The target, an SCP2 domain-containing protein from Chloroflexota: MADIEFPSVEWFQALADITKEDPTYRKFGRLNAVIVFKCGDKHISTNFDVLNIHEIREVGENARRDADFVIEMEPDVWRGMLDDIKKNGHASLDWTLNTLDLRFDEPIHRNELQDGFKADMFFRYNPSLQAFFDNAAKIPTKFVAPVA

The starting design, a 73-residue helical minibinder: DREFKNQIYIDLGELKIWVMEKGGLDEASAERLEELFAKAENGLDAAEGDDYDDYYAALREIFEYYREAKRAQ

Structure prediction before any mutation:
Amino acid sequence: MADIEFPSVEWFQALADITKEDPTYRKFGRLNAVIVFKCGDKHISTNFDVLNIHEIREVGENARRDADFVIEMEPDVWRGMLDDIKKNGHASLDWTLNTLDLRFDEPIHRNELQDGFKADMFFRYNPSLQAFFDNAAKIPTKFVAPVA
Amino acid sequence: DREFKNQIYIDLGELKIWVMEKGGLDEASAERLEELFAKAENGLDAAEGDDYDDYYAALREIFEYYREAKRAQ
Repeated sequence: MADIEFPSVEWFQALADITKEDPTYRKFGRLNAVIVFKCGDKHISTNFDVLNIHEIREVGENARRDADFVIEMEPDVWRGMLDDIKKNGHASLDWTLNTLDLRFDEPIHRNELQDGFKADMFFRYNPSLQAFFDNAAKIPTKFVAPVA
Repeated sequence: DREFKNQIYIDLGELKIWVMEKGGLDEASAERLEELFAKAENGLDAAEGDDYDDYYAALREIFEYYREAKRAQ
């Protein structure tokens, strides 16, 4: 598999294709949300429809309102997480979504609508979402230098 | 189901290690978080089927308290 640029629709599609066949992800069988992943100025929307991960597209800032929640990190944080997963085959202690959510002054998960049910979704779906990103160990990721 | 619950036990244990060992918390904050982690463990022990509400409530409390404690330092 040739190197795949992160962040991109292609990258998230490759991750989705691997994850849909992952026995661990399939056994969890819980993640049901539209999530926007924000890296710098890029927003990638993904529809996690339980075992069907689809509708992967680049969206604008306004589309955050249509998502159940957003995962937002700076590009160097995304890179650190994905590098750790590649090295170890899964996120190590410092680089899990849970610990990343606590590492900074603001959580990485954002809920634009402040709906009580949606406020919990990051926590409720965390094992499935972590399994999704742990599969990035199988992707030959290429990081693009920041545009100044 | 058991694989999902087992993964949550692992995740909670890893979170506790990170919070207690790398959080840089004062003694009072660490003591309170120990109580909250125990509450989360009890909620997880009691969870059946899809009913994890007690666990998630305790987990939310851990995240909120940790942020508050770190901000105060």

The site on the target mixes hydrophobic side chains (Phe28, Leu93, Leu102, Phe123, Pro127) with charged ones such as Lys27, Arg30, Asp101, Asp120 and Arg124. The binder meets it mainly with helices 1 and 3.

Each mutant below makes one or two swaps in the best binder so far, the incumbent, and is compared with it. All structures and outcomes come from computation, and none has been measured.

## Position 1

The binder's Asp1 only grazes target Arg30. Does Asp1→Ser weaken the interaction?

No, the interaction is predicted to tighten. Ser1 hydrogen-bonds to the backbone of target Lys27, which may help anchor the binder's tip. This mutant becomes the incumbent.

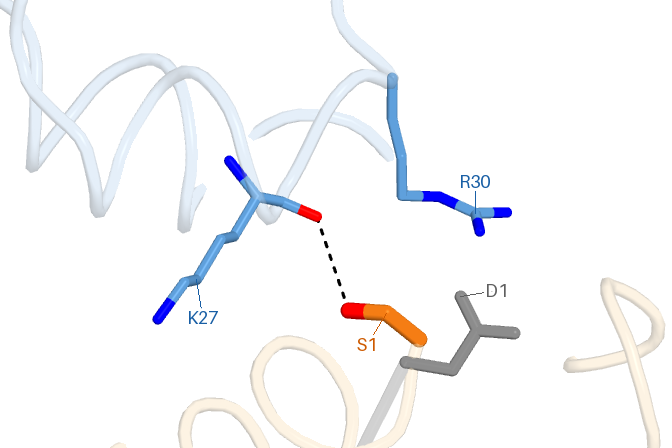
Asp1→Ser, with the old side chain gray, the new one orange, and target Lys27 and Arg30 blue. Each close-up shows one of several predicted models, with close polar atoms joined by dashes; a bond that most other predictions lack is treated as absent in the text.

## Positions 14 and 56

Binder Glu14 rests on target Leu93, while Tyr56 lies against target Phe123 and Arg124, hydrogen-bonding to the latter's backbone. Does Glu14→Tyr + Tyr56→Glu damage the interface?

Yes, predicted binding suffers. Tyr14 hardly reaches Leu93. Glu56 forms a salt bridge with Arg124 but leaves Phe123 and sits near the target's negative Asp120. Lost packing and repulsion may both contribute.

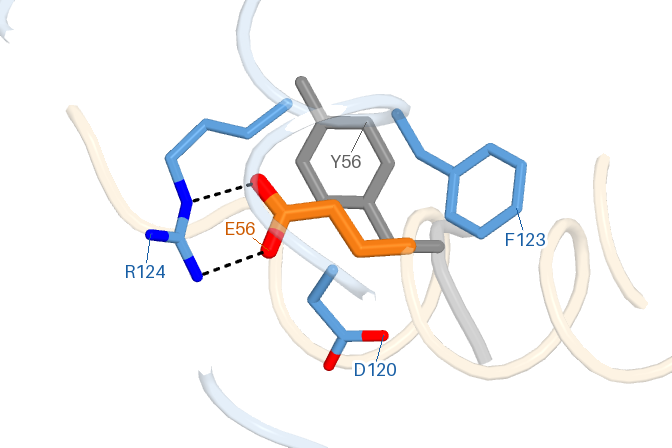
Tyr56→Glu beside target Asp120, Phe123 and Arg124.

## Positions 11 and 56

Binder Asp11 skims target Asn126 and Pro127, and Tyr56 again starts on Phe123 and Arg124. Does the Asp11→Ile + Tyr56→Asp mutant hold on as well as the incumbent?

Yes, about as well in the model, so the incumbent stays. Asp56 makes much the same trade as glutamate. Ile11, however, settles against Asn126 and Pro127, and nearby helix 1 residues gain packing, which may offset a loss at 56.

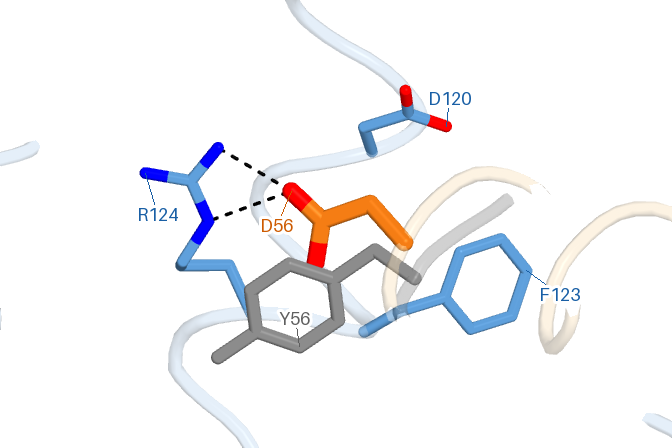
Tyr56→Asp beside target Asp120, Phe123 and Arg124.

## Position 59

Binder Leu59 leans on target Phe123. Does Leu59→Phe weaken the interaction?

No, the computed interaction is essentially unaffected. The ring keeps Phe123 and also reaches target Asn98, but leucine seems to supply enough hydrophobic surface already, and it stays.

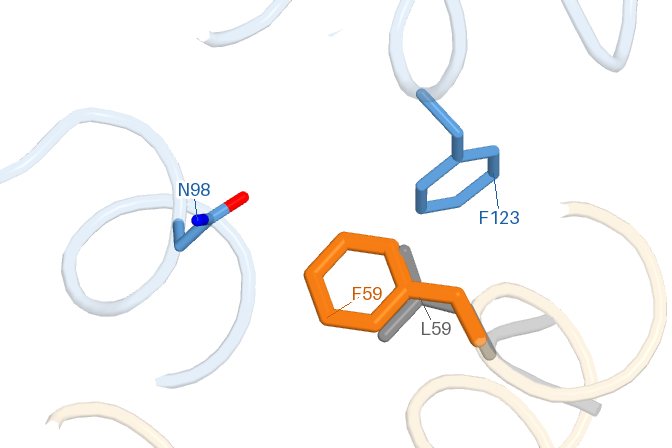
Leu59→Phe with target Asn98 and Phe123.

## Positions 14 and 50

Binder Glu14 touches target Leu93, and Asp50 forms a salt bridge with target Arg30. Does Glu14→Leu + Asp50→Gln harm the interface?

No, binding is expected to hold. Leu14 keeps the Leu93 contact, and Gln50 hydrogen-bonds to Arg30, plausibly standing in for the charge pair. Neither swap is kept.

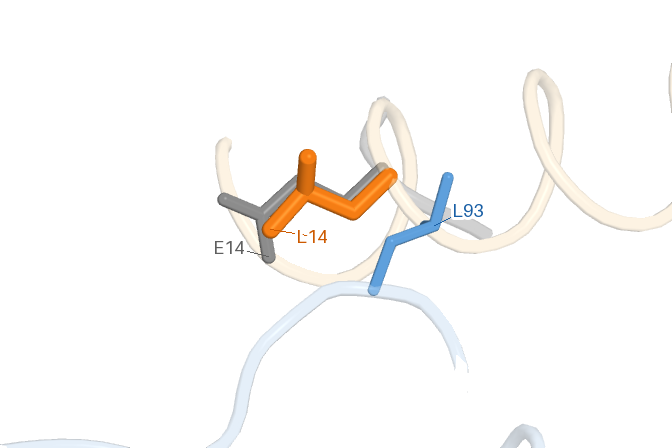
Glu14→Leu next to target Leu93.

## Positions 11 and 63

Binder Asp11 lightly touches target Asn126 and Pro127, while Phe63 nestles among target Asn98, Asp101, Leu102 and Phe123. Does Asp11→Pro + Phe63→Leu preserve the binder's grip?

No, the modelled grip is far weaker. Leu63 reaches only Leu102 and Phe123, and binder residues 1, 3 and 4 lose contacts. Proline lacks the backbone hydrogen a helix needs and may distort helix 1, though the two swaps cannot be separated here.

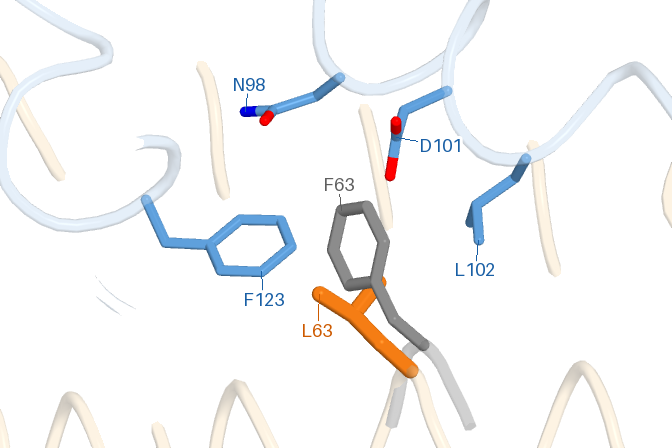
Phe63→Leu among target Asn98, Asp101, Leu102 and Phe123.

## Positions 1 and 18

Binder Ser1 bonds to the backbone of target Lys27. Trp18 spans target Leu93, Asp94, Thr99, Leu102 and Arg103, with a hydrogen bond to Asp94. Does Ser1→Glu + Trp18→Tyr weaken the interaction?

Yes, it weakens the predicted interaction. Both hydrogen bonds go, Tyr18 covers less of the target, and binder Glu14 slips off Leu93. Either swap could be responsible.

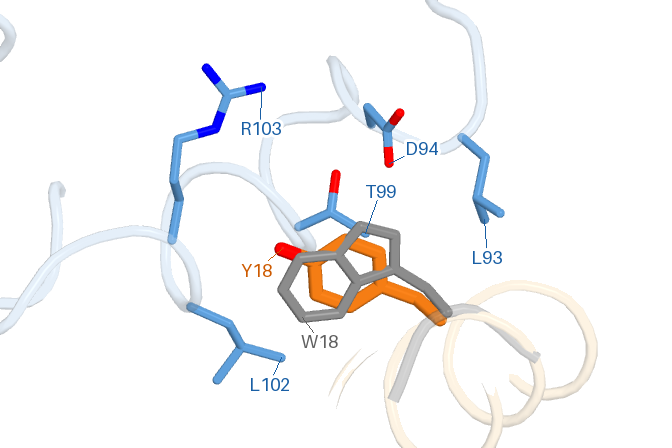
Trp18→Tyr with target Leu93, Asp94, Thr99, Leu102 and Arg103.

## Positions 18 and 43

Binder Trp18 covers that same broad patch, while Gly43, in helix 2, has no lasting contact with the target. Does Trp18→Ile + Gly43→Ala damage the interface?

No, binding is predicted to benefit, and both swaps join the incumbent. Ile18 touches just target Leu93 and Thr99, and Ala43 stays off the interface. Binder Asp50 gains packing against target Arg30, but Ser1 and Tyr56 lose their hydrogen bonds. These contacts hardly explain the gain. Alanine favors helices more than glycine does, so it may steady the fold.

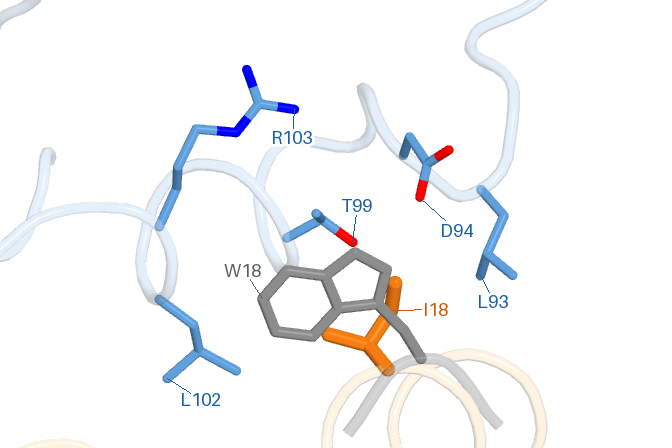
Trp18→Ile with target Leu93, Asp94, Thr99, Leu102 and Arg103.

## Positions 3 and 52

Binder Glu3 pairs with target Lys27, and Tyr52 brushes target Arg30. Does the Glu3→Gly + Tyr52→Asp mutant hold on as well as before?

Yes, about as well by prediction, leaving the incumbent in place. The Lys27 salt bridge disappears while Asp52 forms one with target Arg124, perhaps an even exchange.

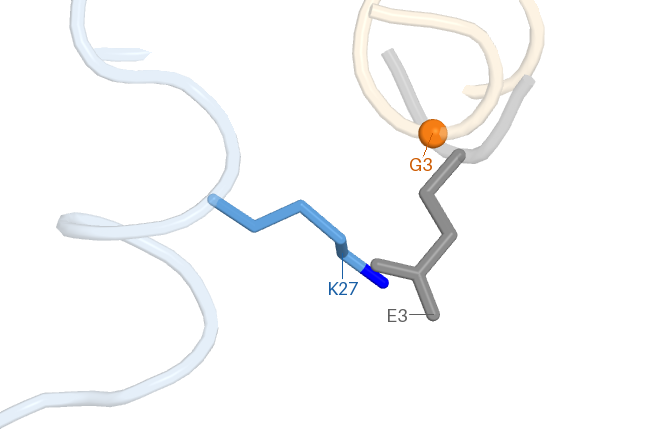
Glu3→Gly near target Lys27.

## Positions 3 and 14

Binder Glu3 has its bridge to target Lys27, and Glu14 sits against target Leu93. Does Glu3→Val + Glu14→Pro loosen the interaction?

Yes, the computed interaction weakens. Both new residues scarcely reach those partners, and binder Phe4 loses target Pro127. Since the previous mutant tolerates losing the bridge, a proline in mid-helix is the likelier cause.

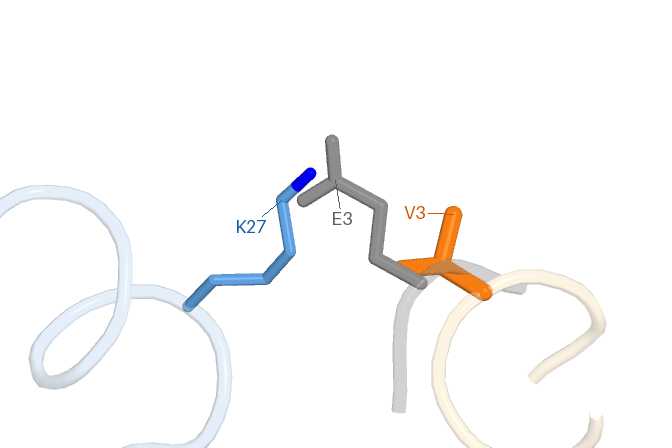
Glu3→Val near target Lys27.

## Position 63

Binder Phe63 contacts target Asn98, Asp101, Leu102 and Phe123. Does Phe63→Ile hurt the interface?

No, modelled binding holds, though the swap is not adopted. Ile63 retains only Phe123, while binder Arg67 gains a hydrogen bond to the backbone of target Phe104. A smaller hydrophobic side chain apparently suffices, which casts more suspicion on proline in the earlier Leu63 mutant.

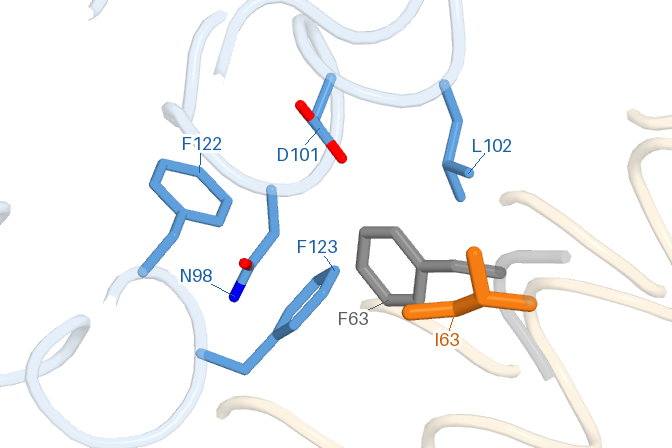
Phe63→Ile among target Asn98, Asp101, Leu102, Phe122 and Phe123.

## Positions 52 and 63

Binder Tyr52 just reaches target Arg30, and Phe63 occupies its spot by target Leu102 and Phe123. With Tyr52→Ile + Phe63→Trp, does the binder hold on as well?

No, it is predicted to hold on far less well. Ile52 makes no stable contact, and binder Phe4 loses target Pro127. Trp63 keeps most of the old packing and even hydrogen-bonds to target Asp101. Its bulk may strain the fit, but the contacts do not settle the cause.

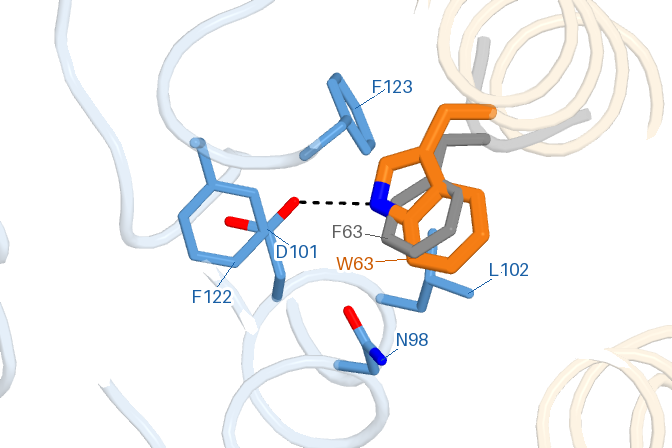
Phe63→Trp among target Asn98, Asp101, Leu102, Phe122 and Phe123.

## Position 33

Binder Leu33, in helix 2, lies off the interface. Does Leu33→Ala weaken the interaction?

No, the predicted interaction hardly changes. Ala33 does not engage the target either, and the fold presumably tolerates it. The incumbent keeps leucine.

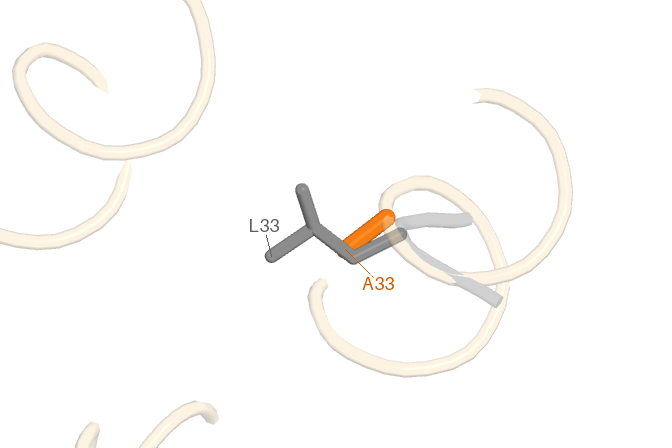
Leu33→Ala, with no target residue close enough to show.

## Positions 18 and 60

Binder Ile18 touches target Leu93 and Thr99. Arg60 lies along target Ala119 and Phe123 and pairs with Asp120. Does Ile18→Leu + Arg60→Met damage the interface?

No, binding is expected to hold, and the incumbent stands. Leu18 keeps only Thr99. Met60 gives up the salt bridge but touches all of arginine's partners, suggesting that a long nonpolar chain can do the job.

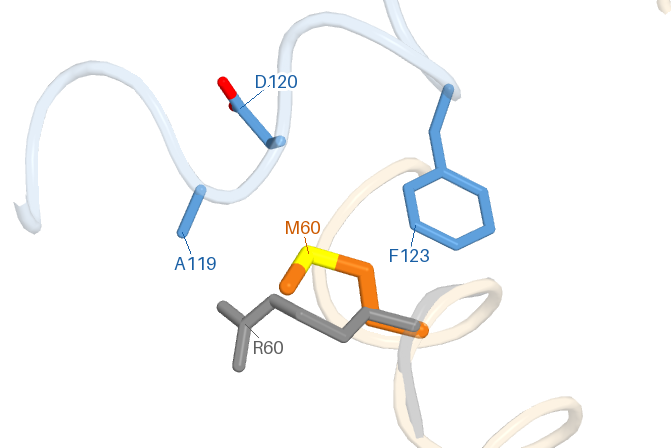
Arg60→Met with target Ala119, Asp120 and Phe123.

## Positions 4 and 67

Binder Phe4 sits against target Phe28, Arg30 and Pro127. Arg67 holds target Asp101 by a salt bridge and a backbone hydrogen bond, and touches Asp105 and Pro107. Does the Phe4→Ser + Arg67→Val mutant keep its grip?

No, its computed grip is far weaker, and the binder shifts on the target. Ser4 has no lasting contact, and Val67 only grazes Asp105. Removing an anchor from each binding helix probably explains it, though their shares are unknown.

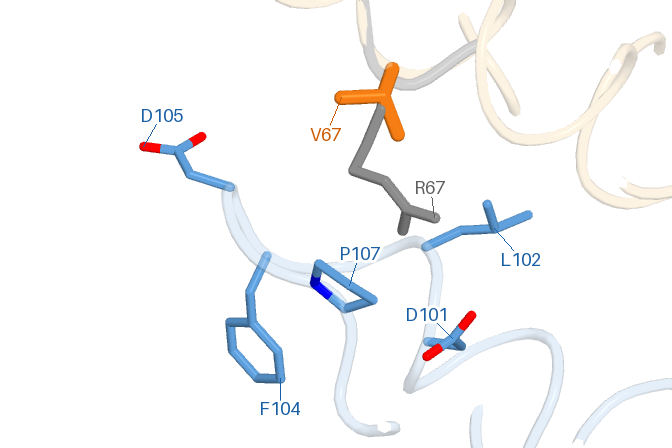
Arg67→Val with target Asp101, Leu102, Phe104, Asp105 and Pro107.

## Positions 6 and 18

Binder Asn6 has no regular partner on the target, and Ile18 rests on target Leu93 and Thr99. Does Asn6→Arg + Ile18→Trp weaken the interaction?

No, the modelled interaction is essentially unchanged, and neither swap is kept. Arg6 stays unengaged, while Trp18 regains target Leu102 and the Asp94 hydrogen bond. This hints that Ala43, more than Ile18, lies behind their joint gain.

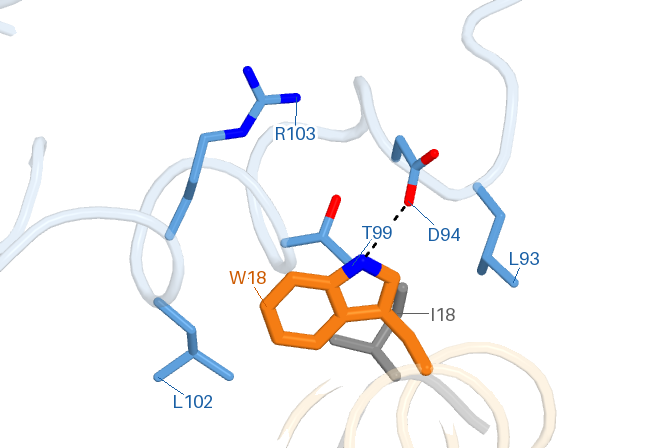
Ile18→Trp with target Leu93, Asp94, Thr99, Leu102 and Arg103.

## Position 3

Binder Glu3 offers its negative charge to target Lys27. Does Glu3→Asp harm the interface?

No, predicted binding holds. The shorter acid makes the same salt bridge, so length seems to matter little. Glu3 stays.

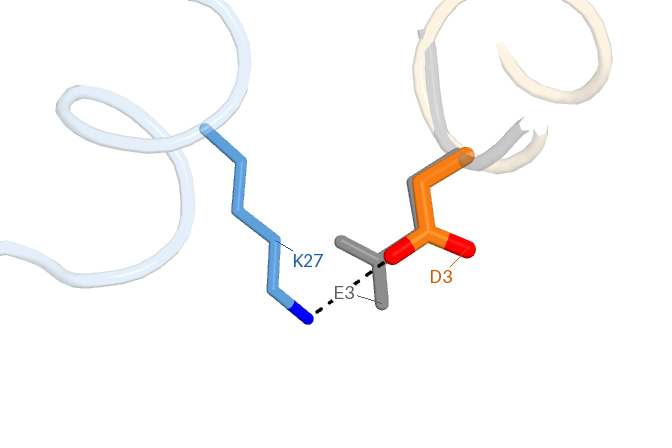
Glu3→Asp near target Lys27.

## Positions 8 and 15

Binder Ile8 meets target Pro127, and Leu15 skims target Leu102. Does the Ile8→Leu + Leu15→Val mutant hold on as well as before?

Yes, and even better, according to the prediction. Leu8 keeps Pro127, and Val15 now sits against target Asn98. Together they may seat helix 1 more comfortably, and both are carried forward.

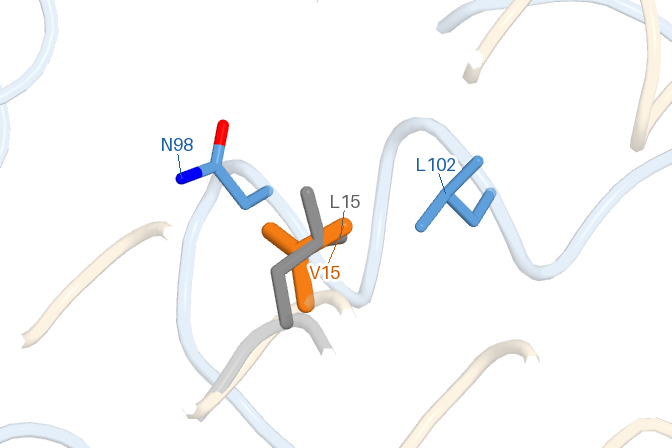
Leu15→Val with target Asn98 and Leu102.

## What the target wants

The best design of the series carries Asp1→Ser + Ile8→Leu + Leu15→Val + Trp18→Ile + Gly43→Ala. Its predicted binding ranks far above the start's, and its interface is modelled with confidence.

Its sequence: SREFKNQLYIDLGEVKIIVMEKGGLDEASAERLEELFAKAENALDAAEGDDYDDYYAALREIFEYYREAKRAQ

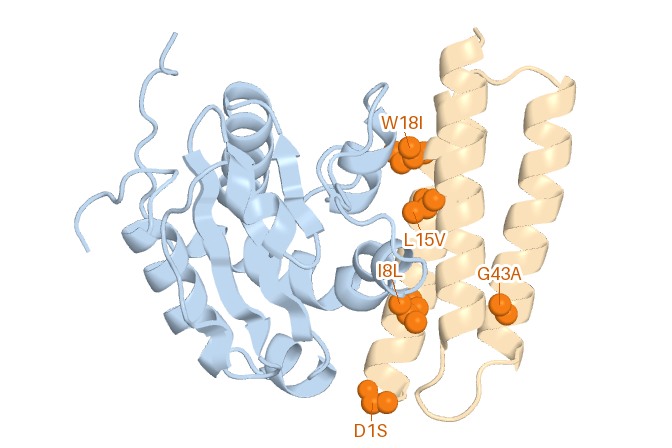
The final complex, with the target pale blue, the binder pale orange, and side chains that differ from the start as orange spheres.

On helix 1, the predictions favor hydrophobic side chains: Phe4 against target Phe28 and Pro127, Leu8 on Pro127, and Val15 on Asn98. Position 18 accepts isoleucine, leucine or tryptophan. Serine is preferred to aspartate at the binder's tip, and Ala43 may help from outside the interface.

On helix 3, they favor surrounding target Phe123 with Tyr56, leucine or phenylalanine at 59, a long side chain at 60, and phenylalanine or isoleucine at 63. Complementary charges border this patch, with binder Asp53, Arg67 and Arg71 pairing with target Arg124, Asp101 and Glu106 respectively. The salt bridges from binder positions 3, 50 and 60 appear replaceable.

The predictions argue against prolines in helix 1, against stripping Phe4 and Arg67 together, and possibly against tryptophan at 63, although each warning comes from paired swaps.